Antibody variants against an archaeal peptidyl-prolyl cis-trans isomerase C

Target sequence: MVKSVNAAHILVNKEDDAKKIMDRLEKGEDFEALAKRFSKCPSGKKGGNLGWFGKGDMVREFDEACFNGKKGDVIGPVKTEFGYHVILIKDQK

Starting antibody Fv: VH: QITLKESGPTLVKPTQTLTLTCTFSGFSLTSARIEISWIRQPPGKALEWLASIDGMDFKNNNPSLKSRLTVTKDTSKNQVVLTMTNMDPVDTATYYCARTVDRAVDKLASDIWGQGTLVTVSS VL: DIQMTQSPSSLSTSVGDRVTITCRASQDISLFLAWYQQKPGKAPKLLIYAADKLQSGVASRFSGSGSGTDFTFTISSLQPEDVATYFCQQMLSRPRTFGQGTKLEIK

This is the structural model for those sequences.
Amino acid sequence: MVKSVNAAHILVNKEDDAKKIMDRLEKGEDFEALAKRFSKCPSGKKGGNLGWFGKGDMVREFDEACFNGKKGDVIGPVKTEFGYHVILIKDQK
Amino acid sequence: QITLKESGPTLVKPTQTLTLTCTFSGFSLTSARIEISWIRQPPGKALEWLASIDGMDFKNNNPSLKSRLTVTKDTSKNQVVLTMTNMDPVDTATYYCARTVDRAVDKLASDIWGQGTLVTVSS
Amino acid sequence: DIQMTQSPSSLSTSVGDRVTITCRASQDISLFLAWYQQKPGKAPKLLIYAADKLQSGVASRFSGSGSGTDFTFTISSLQPEDVATYFCQQMLSRPRTFGQGTKLEIK
Repeated sequence: MVKSVNAAHILVNKEDDAKKIMDRLEKGEDFEALAKRFSKCPSGKKGGNLGWFGKGDMVREFDEACFNGKKGDVIGPVKTEFGYHVILIKDQK
Repeated sequence: QITLKESGPTLVKPTQTLTLTCTFSGFSLTSARIEISWIRQPPGKALEWLASIDGMDFKNNNPSLKSRLTVTKDTSKNQVVLTMTNMDPVDTATYYCARTVDRAVDKLASDIWGQGTLVTVSS
Repeated sequence: DIQMTQSPSSLSTSVGDRVTITCRASQDISLFLAWYQQKPGKAPKLLIYAADKLQSGVASRFSGSGSGTDFTFTISSLQPEDVATYFCQQMLSRPRTFGQGTKLEIK
């Protein structure tokens, strides 16, 4: 049972932009570099890094995506009240 | 009970270096989700964000102050130190440290502030 | 840098009145905005985070709304203890700039 997740994310305003970011990640571009360039969130300047969090710490849609994922997964687009997220699961425990 | 307290000199002369210490208790500065921010307020004027450092040692300084600012931490002492070089009378202000936390996905806010310390720069 | 413009700069109104303060960002900051109350001689106190989320322990008469560039802070029924200066702060990027403040008084 996963109790904690370490994740990074990229927030964009449009679903198409999130899909383009996912395509670039699939082609091997660096997640932190894309986050620094494109993310609309404060964490973008930290490469999208959110650190460790527990189940229920994040908004529902984001939380569910992270806790149903596995280390190494790139998940998205995930819609929240903030826009569209591309999520990297960096670790879990 | 979470607290932060600023300490350091209250009077410095122009050109001197100011060193302020933020001592905190009730939490650990060991996570990317928590940072200590330095903010100042000249008498009767707006708040100005100066610098921050998080639990993973990610640091930022206000670019308007360029290389005058250095922020460091000592997690074993629950302290963050701000150093500001080449002080000038226009730097007279109340200096605050504050805890900035991520409440969810990037829902940042400075939720606990120190009481502030007035620093006067005068010859 | 992102500029935050608050309006009005000062406001004088009566106990029980609805108070509205606005904050405009020079560029899209999504929901990444906080509101603070500062009483004379005191440190700011967090009231609202993420534009519309009430901080724990803060009275429900305080509320926030808005996204993008235009944000509103509301006190539904002004109380005597609400006399203070109110600030917004954008939390999107560093430097995390503040509005110039709104001084609220009771007439």

The site on this isomerase includes a largely nonpolar patch formed by C41, P42, L50, M58, F62 and F82, along with polar H9 and S43 and charged K46 and E81. The antibody's third heavy loop reaches target H9 and S43, its first two heavy loops meet K46, and its light chain covers P42, E81 and F82. Numbering is sequential along each chain and follows no antibody scheme. All structures and binding effects here are computed, not measured.

Trial 1 combines R to L at heavy position 33 with L to N at light position 31. The arginine grazes target L50, W52, F53 and M58, and light L31 rests against target E81 and F82. Given both replacements, predicted binding drops. No reliable pose emerges, so neither can be singled out.

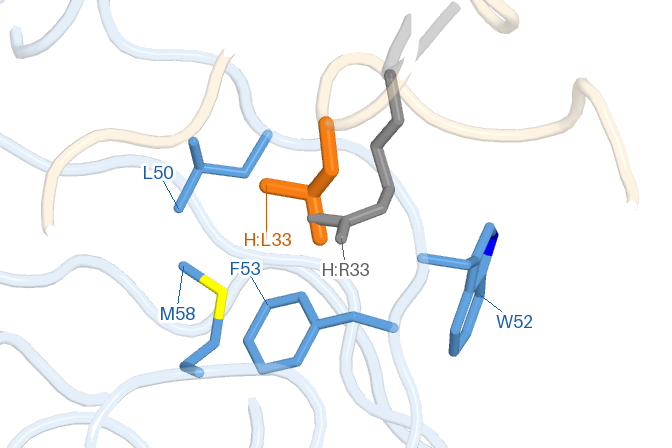
R to L at heavy position 33, with the old side chain gray, the new one orange, and target L50, W52, F53 and M58 blue. Throughout, dashed lines are the polar contacts of just the one model drawn; a bond that most other predictions lack is treated as absent in the text.

Trial 2 makes R to V at heavy position 33 and A to L at heavy position 104. The arginine has the same faint contacts, and the alanine brushes target D57 and M58. With these applied, binding is predicted to be reduced. The pose is too uncertain to show why.

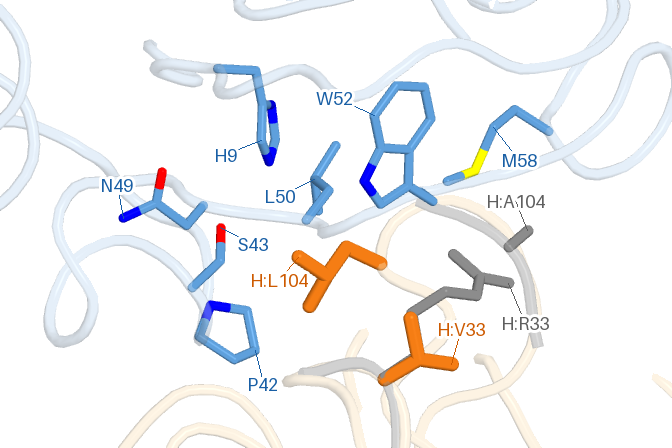
R to V at heavy position 33 and A to L at 104, overlaid on the earlier pose near target L50, W52 and M58.

Trial 3 is L to T at light position 92, where leucine lies against target C41 and P42. Carrying threonine, the binder is expected to attach less firmly. Its placement is uncertain, but a shorter side chain may cover these nonpolar residues poorly.

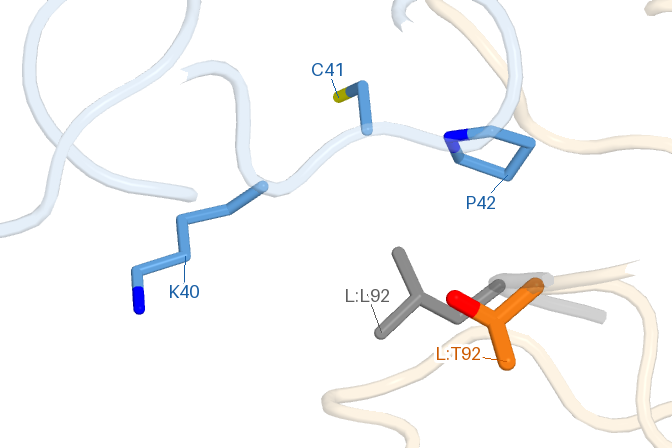
L to T at light position 92, beside target K40, C41 and P42.

Trial 4 is L to V at light position 92, at the same contact with target C41 and P42. Predicted affinity is compromised, again without a dependable pose. Since valine is nonpolar, leucine's reach or shape probably matters beyond its hydrophobicity.

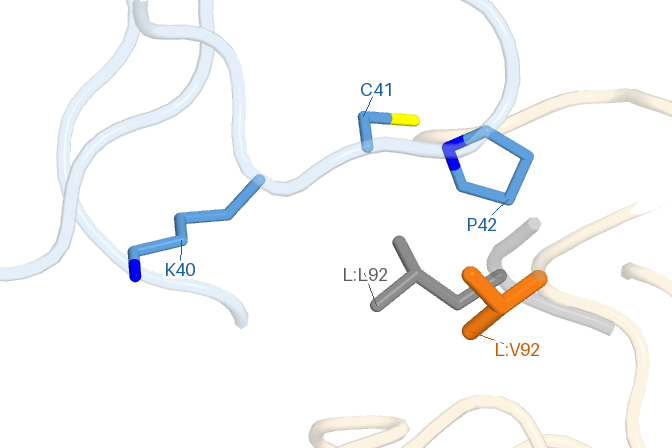
L to V at light position 92, beside target K40, C41 and P42.

Trial 5 pairs R to V at heavy position 33, loosely touching target L50 and W52, with F to I at light position 32. The phenylalanine covers target L11, C41, P42 and F82. The model expects binding to fall and cannot place the antibody reliably. Either replacement could be responsible.

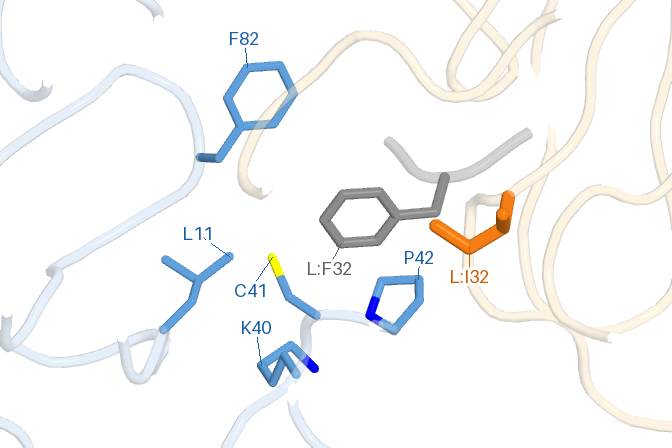
F to I at light position 32, among target L11, C41, P42 and F82.

Trial 6 is F to M at heavy position 58, whose ring leans on target K46. Given methionine, computed binding drops. There is no trustworthy pose to explain the loss.

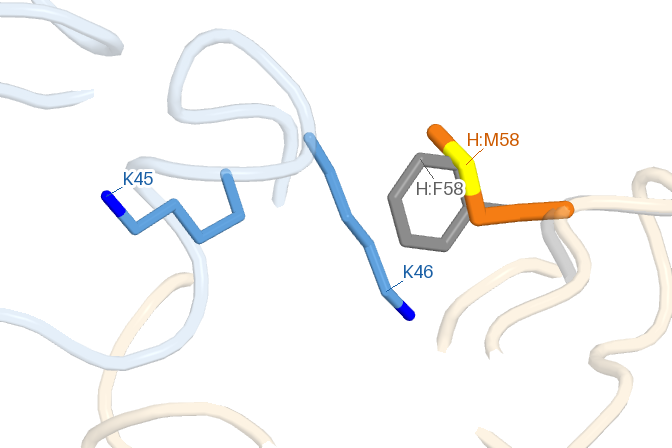
F to M at heavy position 58, overlaid on the earlier pose by target K45 and K46.

Trial 7 makes A to V at heavy position 32 and A to G at heavy position 104. The first alanine's backbone hydrogen-bonds to target K46, and the second skims target D57 and M58. With both applied, predicted binding is greatly enhanced, and this becomes the best design so far.

Heavy V32 keeps the hydrogen bond and adds packing against target L50, while heavy G104 stays in faint contact. Heavy R33 now bonds to the target L50 backbone, and heavy E35 forms a salt bridge with target K46. Light R94 no longer sits near that like-charged lysine, and light F32 loses target L11. Extra nonpolar contact and a more flexible loop could both help, but their shares cannot be separated.

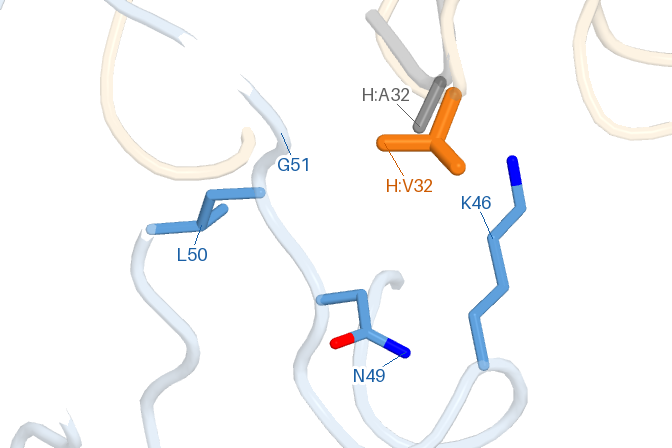
A to V at heavy position 32, near target K46, N49 and L50.

Trial 8 combines D to V at heavy position 54 with K to N at light position 53. The old residues form salt bridges with target K46 and E81, respectively. The variant is expected to attach far less firmly. No dependable pose remains, plausibly because one or both charge pairs help orient the antibody.

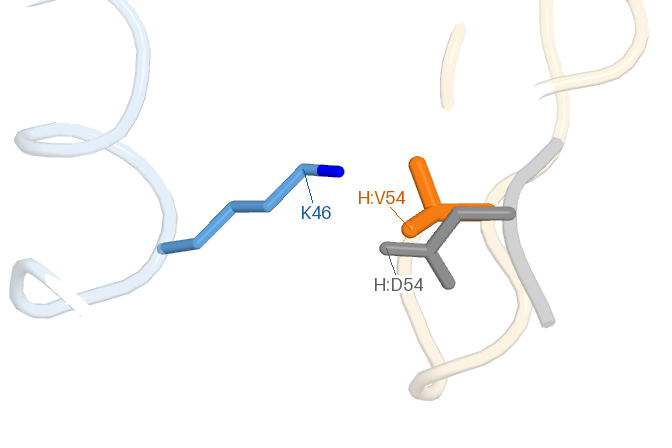
D to V at heavy position 54, overlaid on the earlier pose by target K46.

Trial 9 makes G to S at heavy position 104 and D to N at light position 52. The glycine grazes target D57 and M58, and the aspartate sits near like-charged target E81. Modelled affinity is compromised. Light N52 finds no lasting contact, and heavy S104 instead brushes target C41, S43, L50 and F82. Heavy R33 and D102 gain salt bridges, but heavy D106 loses target H9 and C41. This rearrangement may outweigh any relief of repulsion.

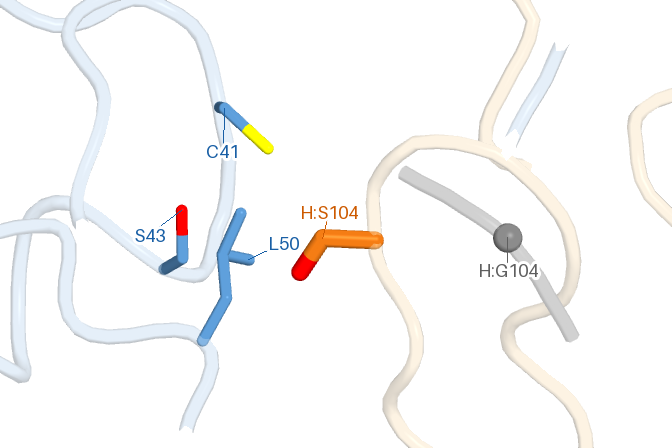
G to S at heavy position 104, with the old binder overlaid on the new pose near target C41, S43 and L50.

Trial 10 is R to T at light position 94, where arginine has no consistent target contact. The model expects binding to rise, and the replacement is kept. Threonine just reaches target K45. Removing a positive charge near target K45 and K46 is a likelier explanation than that faint contact.

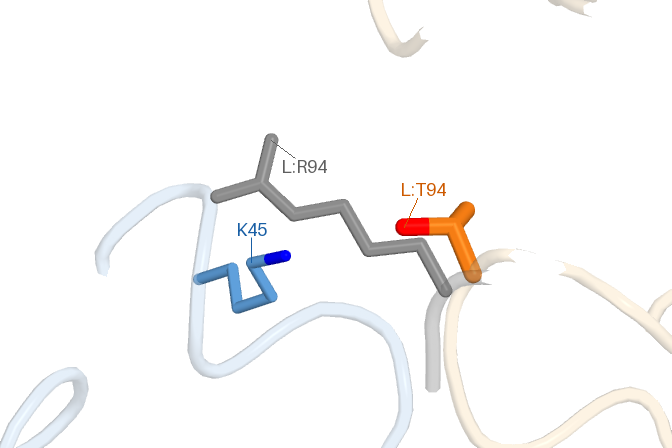
R to T at light position 94, beside target K45.

Trial 11 is D to F at heavy position 106. The aspartate hydrogen-bonds to target H9 and to both the side chain and backbone of S43, while nestling against C41 and P42. Given phenylalanine, predicted binding drops. The ring meets target V59, F82 and H85 instead, and heavy K107 loses target E81 and F82. The new packing apparently cannot replace the polar network.

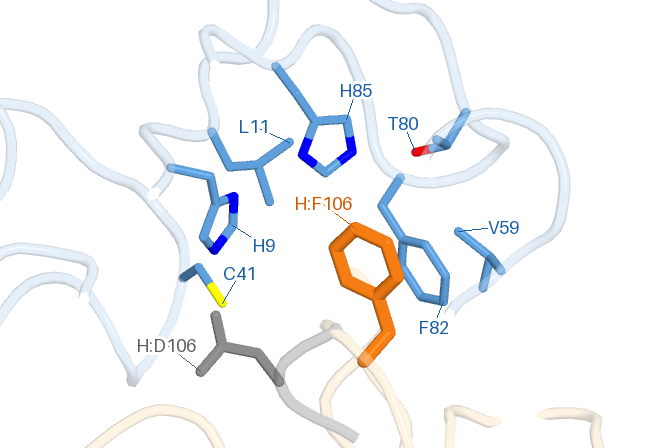
D to F at heavy position 106, among target H9, V59, F82 and H85.

Trial 12 is D to T at heavy position 106, the same partner of target H9 and S43. With threonine in place, computed binding is reduced. It rests on target F82 without those hydrogen bonds, and heavy K107 again loses its contacts. A hydroxyl seems a poor substitute for the carboxylate.

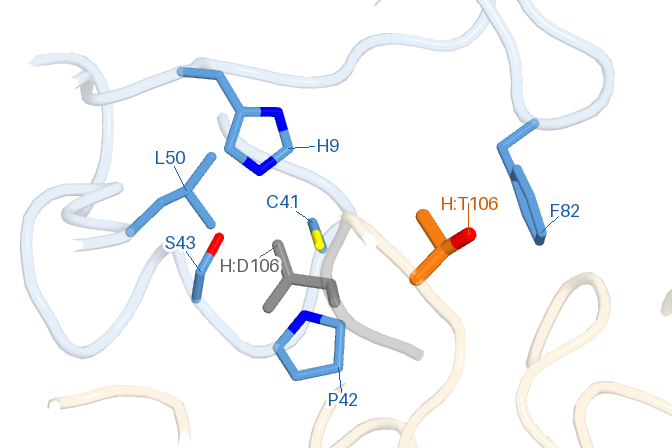
D to T at heavy position 106, near target H9, S43 and F82.

Trial 13 is F to D at heavy position 58, whose ring now lies along target K45 and K46. The binder is expected to attach with about equal firmness, and phenylalanine stays. Aspartate still touches target K46, though heavy V32 loses its hydrogen bond there. A favorable charge may offset the lost ring, which neutral methionine could not offer in the earlier design.

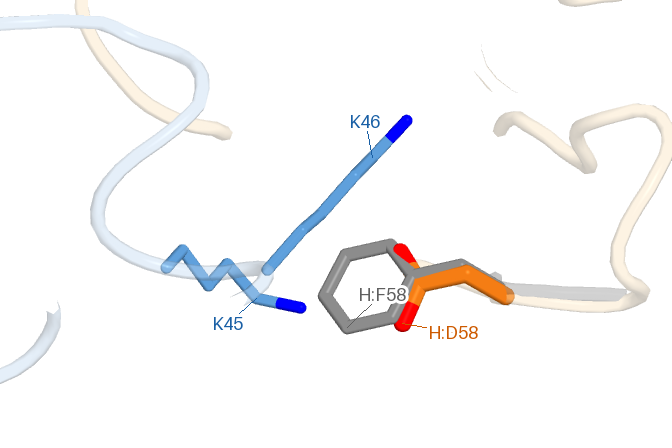
F to D at heavy position 58, beside target K45 and K46.

Trial 14 is F to E at light position 32, where the ring covers target C41, P42 and F82. Predicted affinity is severely compromised, and the pose is unresolved. Glutamate probably sacrifices aromatic packing and brings a charge against a surface that cannot compensate for its lost water.

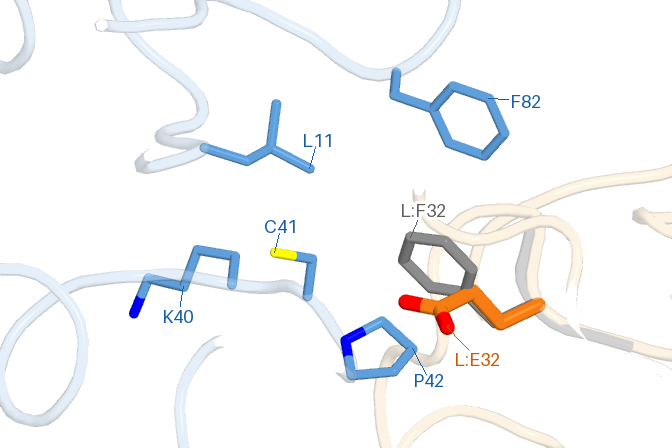
F to E at light position 32, overlaid on the earlier pose by target C41, P42 and F82.

Trial 15 pairs E to R at heavy position 35 with D to E at heavy position 106. Heavy E35 forms a salt bridge with target K46, and heavy D106 bonds to target H9 and S43. The model expects binding to fall sharply and gives no reliable placement. Arginine may repel the lysine, the longer acid may fit poorly, or both.

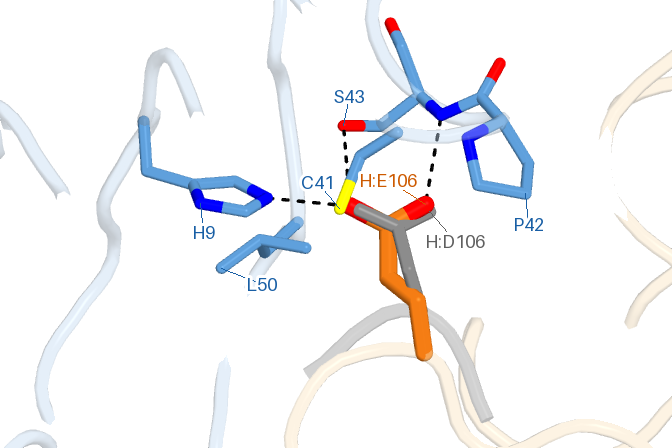
D to E at heavy position 106, near target H9, C41, P42 and S43.

Trial 16 is M to E at heavy position 56, where methionine has no persistent target partner. Given glutamate, predicted binding rises, making this the best design so far. It hydrogen-bonds to target N49, which heavy V32 now also touches while giving up its bond to target K46. The gain plausibly comes from giving an idle position a polar partner.

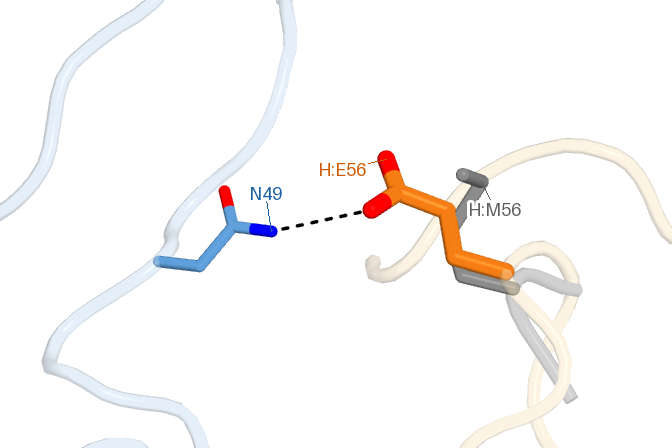
M to E at heavy position 56, beside target N49.

Trial 17 is D to L at heavy position 106, still bonded to target H9 and S43. With leucine in place, modelled binding is greatly reduced. It contacts target L11, C41 and F82, while heavy V105 loses target H9 and heavy K107 loses target E81 and F82. Leucine resembles aspartate in shape, so the missing charge and hydrogen bonds are the likely cause.

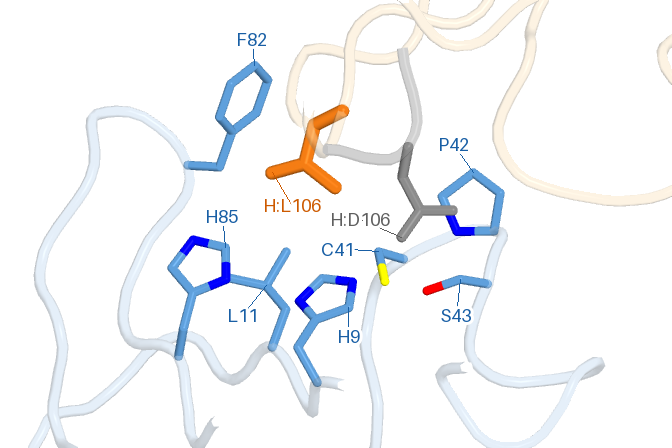
D to L at heavy position 106, among target H9, L11, C41, S43 and F82.

Trial 18 makes R to S at heavy position 103 and L to F at heavy position 108. The arginine grazes target D57, and the leucine rests on target P42. Carrying both, the binder is expected to attach less firmly. Serine brushes target M58 and phenylalanine spans target C41 and P42, but heavy V105 and D106 both lose target H9. Either replacement may shift the loop.

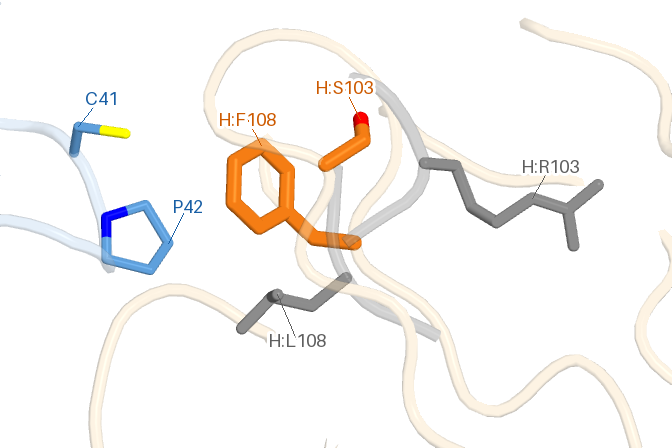
R to S at heavy position 103 and L to F at 108, with target C41 and P42.

The best design overall comes from trial 16. It carries heavy V32, E56 and G104 with light T94, and is predicted to bind far better than the start. In its confidently modelled interface, light T94 hydrogen-bonds to target K45.

Final sequence: VH: QITLKESGPTLVKPTQTLTLTCTFSGFSLTSVRIEISWIRQPPGKALEWLASIDGEDFKNNNPSLKSRLTVTKDTSKNQVVLTMTNMDPVDTATYYCARTVDRGVDKLASDIWGQGTLVTVSS VL: DIQMTQSPSSLSTSVGDRVTITCRASQDISLFLAWYQQKPGKAPKLLIYAADKLQSGVASRFSGSGSGTDFTFTISSLQPEDVATYFCQQMLSTPRTFGQGTKLEIK

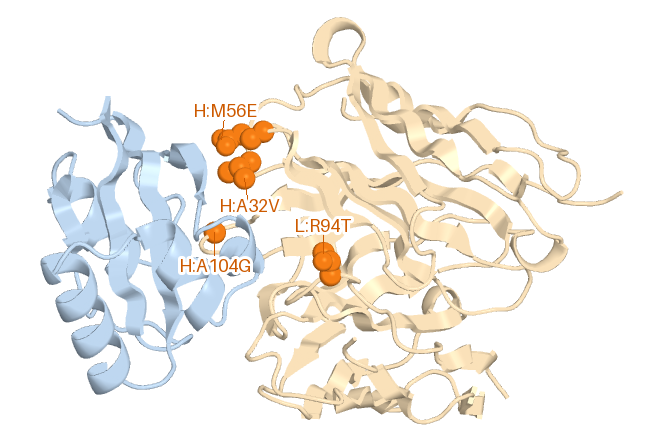
The whole final complex, with the target pale blue, the binder pale orange and side chains that differ from the start as orange spheres.

For this target, the predictions favor an aspartate at heavy position 106 bonded to target H9 and S43. Beside it, nonpolar heavy V105 meets target H9, M58 and F62, and positive heavy K107 pairs with target E81. Around target C41, P42 and F82, they favor nonpolar cover from an aromatic light F32 and a full-length light L92. Near target K45, K46 and N49, the preferred design has acids at heavy positions 35, 54 and 56 and neutral threonine at light position 94, while heavy position 58 accepts phenylalanine or aspartate. Heavy V32 and G104 are favored as a pair.

The predictions argue against replacing heavy D106, shortening light L92 or putting an acid at light position 32. Less directly, since the evidence comes from paired replacements, they discourage removing heavy R33 or breaking the salt bridges to target K46 and E81.